Side chains at the interface between a minibinder and HupH

The binder covers a mixed surface on HupH, a protein from Bradyrhizobium. Hydrophobic side chains from the target's strands and helices lie beside acidic groups and loops with exposed backbone. The binder itself has 70 residues arranged in three helices.

Target sequence: MVALPDGSLAQIRESVHAGIWRVRIGTEPAHEYVEVGAIPQIVRRAATDLTSTELLIDTPPDGAMNVQPVLAEIRERASVWQFCMNAHVINLTLLPMSVVDLTFLQQSLGNGPVQLMLRGYGACRVQATGTRNVWSVQFFNSTDNIILDTVEVGGVPIVALAADEDFQDSAGRVQEILEAYFT

Starting binder sequence: DRAIAREFERLIARLLREYKQALAEGKESPEAVYRYYNGEFTKAARRYFRREKRSQTANATFEDFRDFWN

Here is the predicted structure of the unmutated complex.
Amino acid sequence: MVALPDGSLAQIRESVHAGIWRVRIGTEPAHEYVEVGAIPQIVRRAATDLTSTELLIDTPPDGAMNVQPVLAEIRERASVWQFCMNAHVINLTLLPMSVVDLTFLQQSLGNGPVQLMLRGYGACRVQATGTRNVWSVQFFNSTDNIILDTVEVGGVPIVALAADEDFQDSAGRVQEILEAYFT
Amino acid sequence: DRAIAREFERLIARLLREYKQALAEGKESPEAVYRYYNGEFTKAARRYFRREKRSQTANATFEDFRDFWN
Repeated sequence: MVALPDGSLAQIRESVHAGIWRVRIGTEPAHEYVEVGAIPQIVRRAATDLTSTELLIDTPPDGAMNVQPVLAEIRERASVWQFCMNAHVINLTLLPMSVVDLTFLQQSLGNGPVQLMLRGYGACRVQATGTRNVWSVQFFNSTDNIILDTVEVGGVPIVALAADEDFQDSAGRVQEILEAYFT
Repeated sequence: DRAIAREFERLIARLLREYKQALAEGKESPEAVYRYYNGEFTKAARRYFRREKRSQTANATFEDFRDFWN
């Protein structure tokens, strides 16, 4: 799911063949197309156009004892991150974060325009925050409990991207299916 | 694959136990322990999702492809 600047919503779905995406924009009329790539370009454009470069750190409420250093680290890393750099990962599961800390963290980062669910027997949720180059990446077990909760500072998280090797595999398999089916 | 997902969950649980034990032992600073295990969790998560995606692609059928279009 991707929010667009004009207020419409785009739905994206990766095929079982990695790197092949179906994009549907709007509802009436819906515009649909197929894109081949690591991730649809509307994901990158929304994450750039609909996010803020500033992370404002307000005074935490009482009980939010541990979140301020985390927000400061996020802001520092986002200010120096450039396209070619590795993502900086902050592991919230390993930090002494209370519910109040986590709530304030989420409120401070804000909601962004991109929400992706990566499917398997354990799901992974990738969400753009309202802060540019800051993403929430959460991993779930088979009973839908979070087992790993992270914040990534960087571009689109690599777990959501199709790799170049997977593109070549997917293209070949689709061509084989088409040739078998339409000869 | 269910086996890959269970392997991942067990690995995460083991890394978490080792992390907590290392903190309790106090042989290294909490910051050093965090940096080491944060790296291990990140590598595990990326490896898991790479394996899961490749497994799904390797097992794909024409019906899976056709269902994608509907």

All structures and binding effects described here are computed, with none measured. Each variant is made from the best design so far, and mutations always refer to the binder.

1. Q56R replaces a glutamine in helix 2 that hydrogen bonds to the backbone of target R119. Predicted affinity stands above that of the starting design, and the mutation is carried forward. Arginine makes the same backbone bond, so the contacts do not explain the gain.

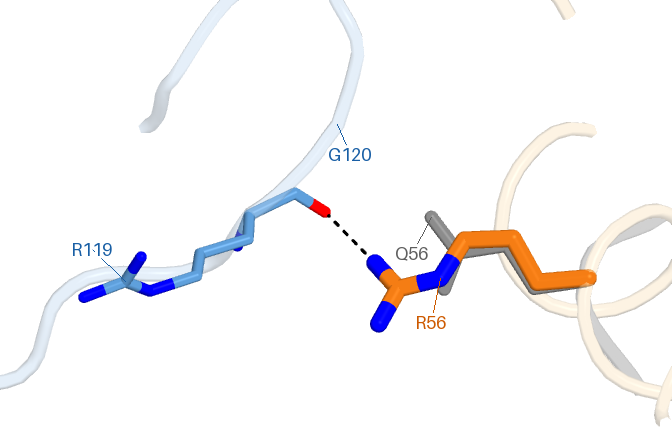
Q56R near target R119 and G120, with the old side chain in gray, the new one in orange and target residues in blue. Throughout, dashed lines are the polar contacts of just the one model drawn; only those that persist from model to model count as bonds in the text.

2. R46W/N70Y changes a helix 2 arginine resting on target I158 and the terminal asparagine, which grazes target R22. In the prediction, the pair seems to hurt binding and is dropped. W46 still rests on I158, while Y70 finds no lasting partner. The rings appear to add bulk with little new packing, though neither is tested alone.

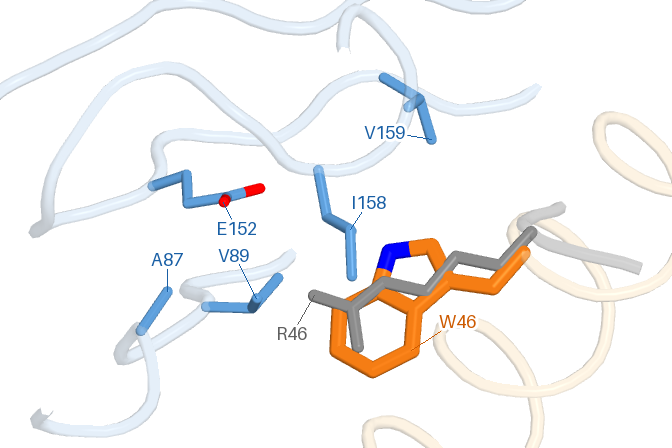
R46W among target V89, E152, I158 and V159.

3. E52M/F62K alters a helix 2 glutamate lying against target G120 and a helix 3 phenylalanine lying against target I177 and Y181. The variant is predicted to perform worse than the best design so far. M52 only brushes the target loop, and K62 has no stable contact. A charged lysine plausibly suits the nonpolar patch poorly, but either mutation could be responsible.

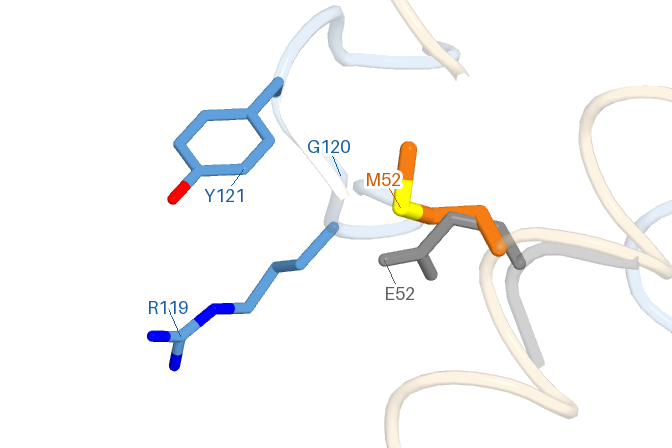
E52M beside target R119, G120 and Y121.

4. F65W/F68Q changes two rings in helix 3. F65 touches target H17 and I177, while F68 nestles among target E14, S15, I20, W21 and R22, its backbone bonding to R13 and R22. Together the mutations are computed to reduce affinity. Neither new residue holds on to the target. Losing the well-surrounded ring at 68 is a likely cause, although the pair does not isolate it.

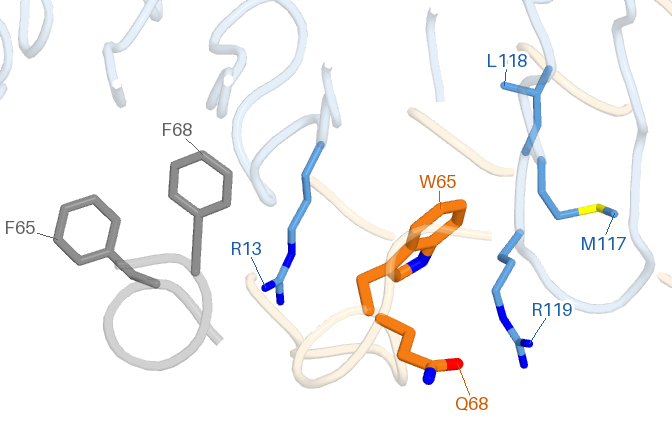
F68Q and F65W near target R13, M117, L118 and R119, with the old binder laid onto the new pose.

5. R50I/F65Q replaces the helix 2 arginine that forms a salt bridge with target E165, along with the ring touching target H17 and I177. The variant is expected to be a weaker binder than the best design so far. Q65 hydrogen bonds to H17 and still reaches I177, but I50 engages nothing consistently. The lost charge pair may account for the decline, with a contribution from position 65 also possible.

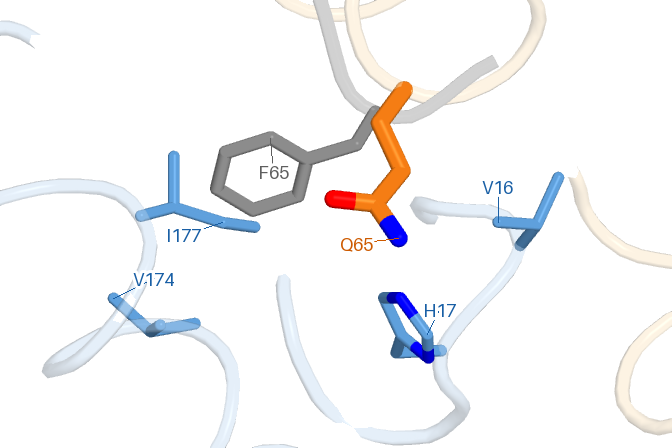
F65Q among target V16, H17, V174 and I177.

6. E9L replaces a helix 1 glutamate that lies against target N141 and hydrogen bonds to it. The variant shows far poorer predicted binding. The binder can no longer be placed reliably, so there are no new contacts to interpret. A leucine side chain cannot hydrogen bond, which suggests that the polar link to N141 matters.

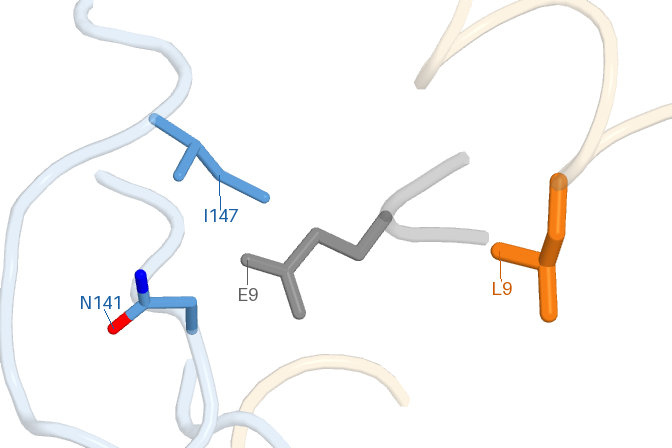
E9L near target N141 and I147, with the variant laid onto the earlier design's pose.

7. A45L/R50K changes two helix 2 residues, an alanine against target F139 and the arginine paired with target E165. Computed affinity falls far below that of the best design so far, and the model yields no trustworthy arrangement of the complex. Leucine may be too large for the space beside F139, and lysine keeps the charge but has a shorter reach. Their effects cannot be separated here.

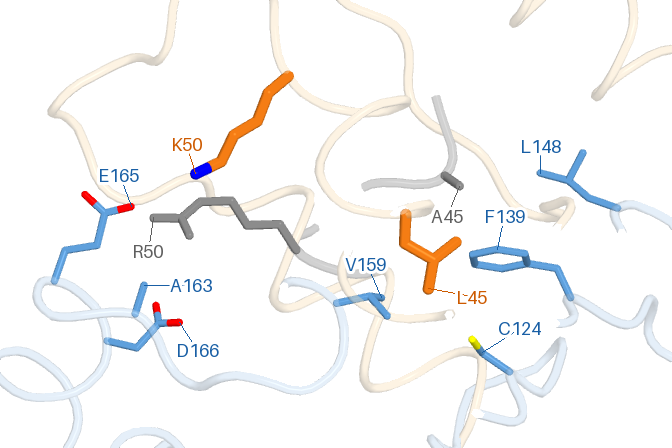
R50K and A45L near target F139, L148, E165 and D166, with the variant laid onto the earlier design's pose.

8. R50F changes only the arginine that pairs with target E165. The mutation seems to hurt modelled binding. F50 makes no persistent contact, and binder F68 loses its packing against target I20 and W21. A neutral ring cannot form a salt bridge, and all three substitutions so far at 50 are consistent with this acidic patch preferring arginine.

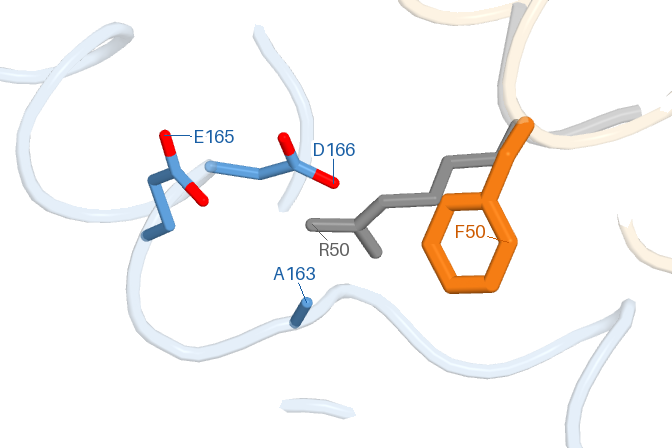
R50F beside target A163, E165 and D166.

9. R56Y replaces the arginine bonded to the backbone of target R119. Against HupH, the variant is predicted to perform worse than the best design so far. Tyrosine leans on target V16 instead, and the salt bridge from binder R50 to target E165 disappears. The new packing apparently fails to repay the polar contacts lost.

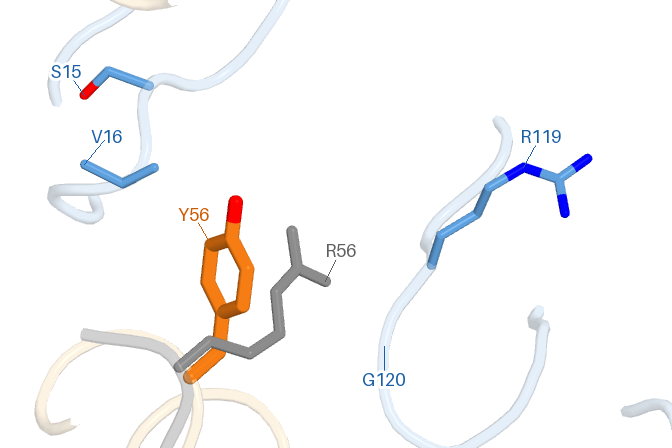
R56Y among target S15, V16, R119 and G120.

10. R56V/F68W changes that same arginine and the helix 3 ring seated by target I20 and W21. This is an affinity-reducing change in the model. V56 has no regular partner. W68 touches target R13, E14, S15 and R22, but lacks the contacts with I20 and W21 and both backbone bonds. The larger ring may fit poorly, though valine also gives up the bond to target R119.

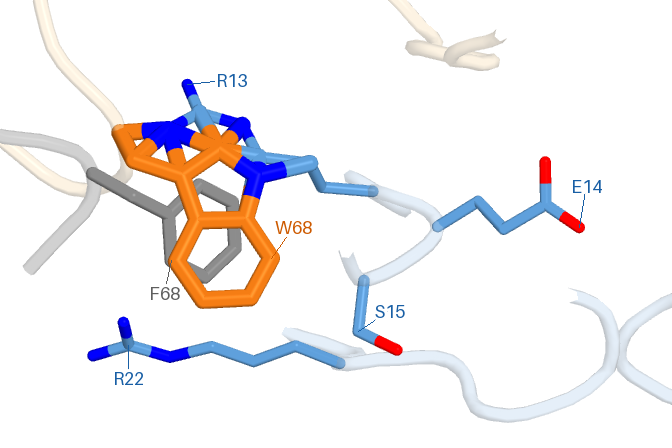
F68W near target R13, E14, S15 and R22, with the old binder laid onto the new pose.

11. R2V shortens a side chain at the start of helix 1 that rests on target Y121. The variant is predicted to be about as effective a binder as the best design so far, and R2 stays. Valine also rests on Y121, suggesting that this contact needs some nonpolar surface but no charge.

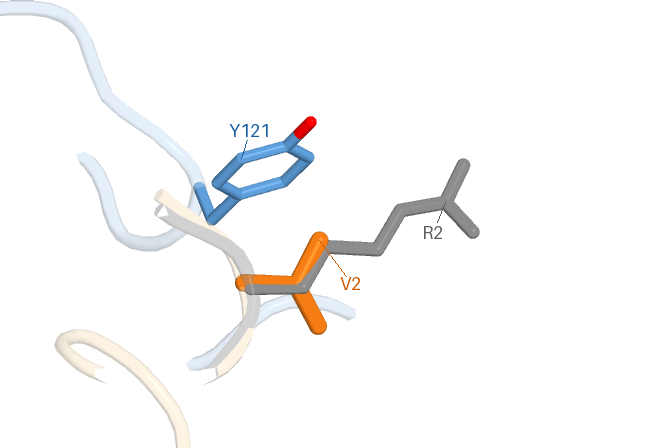
R2V beside target Y121.

12. F49R replaces a helix 2 phenylalanine that contacts target C124 and F139. The variant shows better predicted binding and becomes the best design so far. R49 lies along target L118, F139 and V159. Nearby, binder Y48 gains contact with F139, and binder K53 bonds to the backbone of target L161. Arginine has a long hydrocarbon stem, which probably serves this hydrophobic patch while its flexibility lets neighboring residues settle.

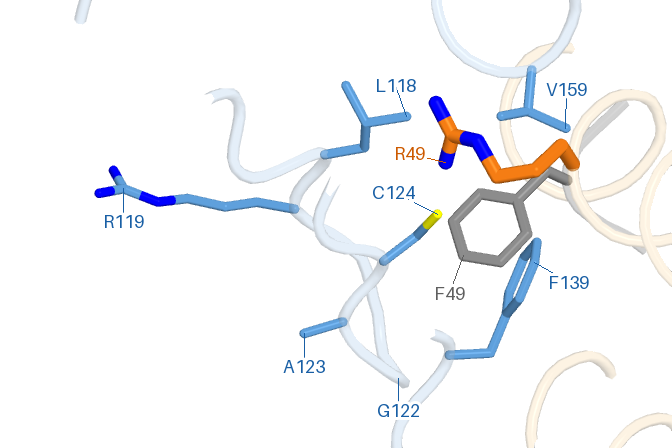
F49R among target L118, R119, C124, F139 and V159.

13. Y19F removes the hydroxyl from a helix 1 tyrosine that touches target L94 and hydrogen bonds to its backbone. The mutation seems not to matter for computed binding and is not kept. F19 preserves the packing without the bond, so the ring probably supplies most of this position's value.

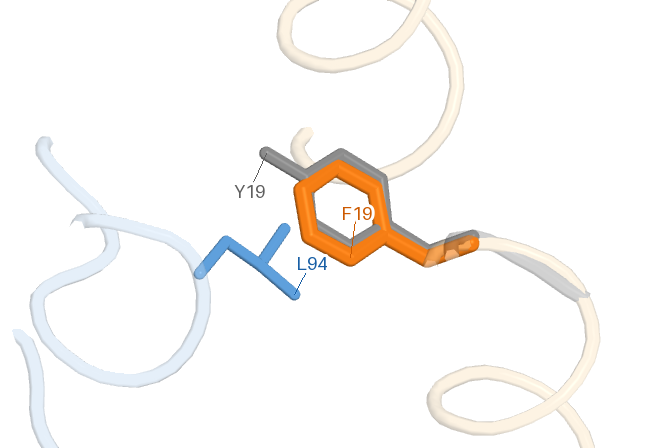
Y19F beside target L94.

14. F62L replaces the helix 3 ring lying against target I177 and Y181. The variant is predicted to perform on par with the best design so far, and F62 stays. Leucine reaches both target residues, whereas lysine in variant 3 reaches neither. Hydrophobic character seems sufficient here, with or without a ring.

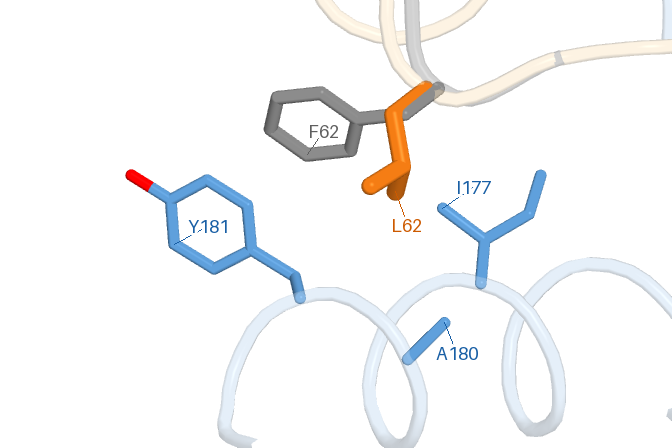
F62L near target I177, A180 and Y181.

15. R56Q/F65W restores the starting glutamine and enlarges a helix 3 ring. In the best design so far, R56 only skims target V16 and R119, and F65 only skims target H17. The pair is computed to enhance affinity and is carried forward. Q56 lies against R119 and bonds to its backbone, W65 spans target S15, H17 and I177, and binder R49 gains its own bond to the R119 backbone. Both mutations plausibly tighten loose contacts, and neither can take sole credit. F65W also appears in variant 4, with different residues at 49, 56 and 68, so a mutation has to be judged in its context.

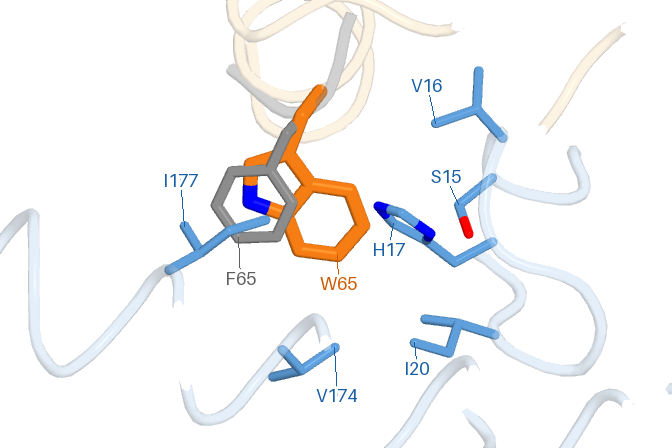
F65W among target S15, H17, I20 and I177.

16. F41M puts a flexible side chain in place of a helix 2 ring that contacts target L94 and L148. The variant shows essentially unchanged predicted binding and is not adopted. Methionine keeps both contacts, while binder N38 gains a bond to target N91 and binder I12 loses touch with target I147. Either hydrophobic side chain appears able to fill this space.

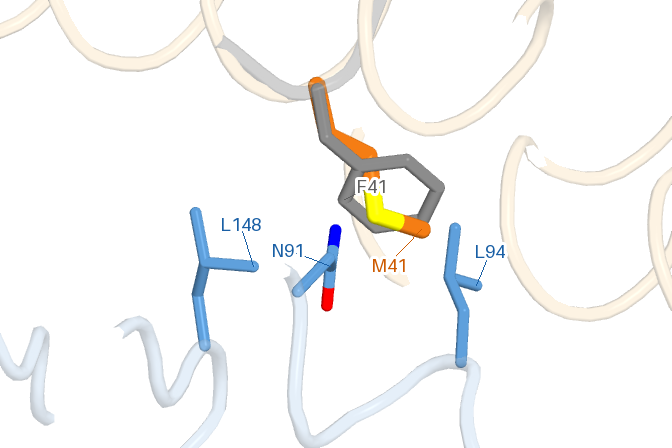
F41M near target N91, L94 and L148.

The best design overall is variant 15, which is predicted to bind far better than the start. Because position 56 returns to glutamine, its net change is F49R/F65W.

Final binder sequence: DRAIAREFERLIARLLREYKQALAEGKESPEAVYRYYNGEFTKAARRYRRREKRSQTANATFEDWRDFWN

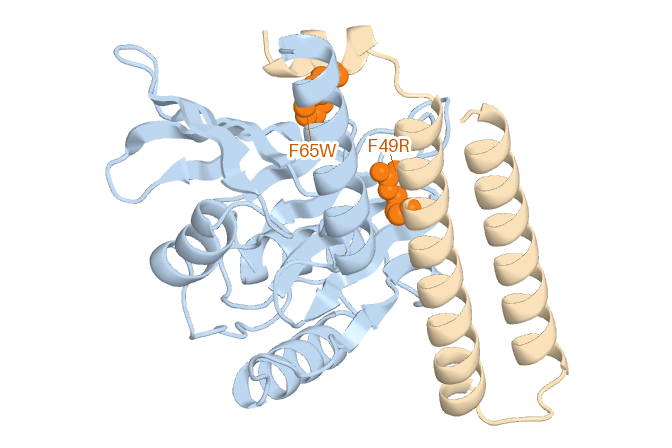
The whole final complex, with the target in pale blue, the binder in pale orange and the side chains changed by F49R/F65W as orange spheres.

Against HupH, the predictions favor a binder that combines hydrophobic packing with well-placed polar groups. In helix 1, that means glutamate at 9 to bond with target N141. In helix 2, they favor arginine at 49, lying along target L118, F139 and V159, and arginine at 50, facing target E165 and D166. A small residue at 45 looks safest beside F139, on the evidence of one double mutation. Position 56 does best with glutamine or arginine, either of which can donate a hydrogen bond to the backbone of target R119.

In helix 3, the predictions favor phenylalanine at 68 against target I20 and W21, and tryptophan at 65 when it accompanies R49, Q56 and F68. Binder positions 2, 19, 41 and 62 are more forgiving, each accepting a nonpolar replacement that preserves its packing. The changes to avoid are leucine at 9, loss of arginine at 50 and tyrosine at 56. With less certainty, since they occur only in pairs, the predictions also discourage extra bulk at 45, lysine at 62, and glutamine or tryptophan at 68.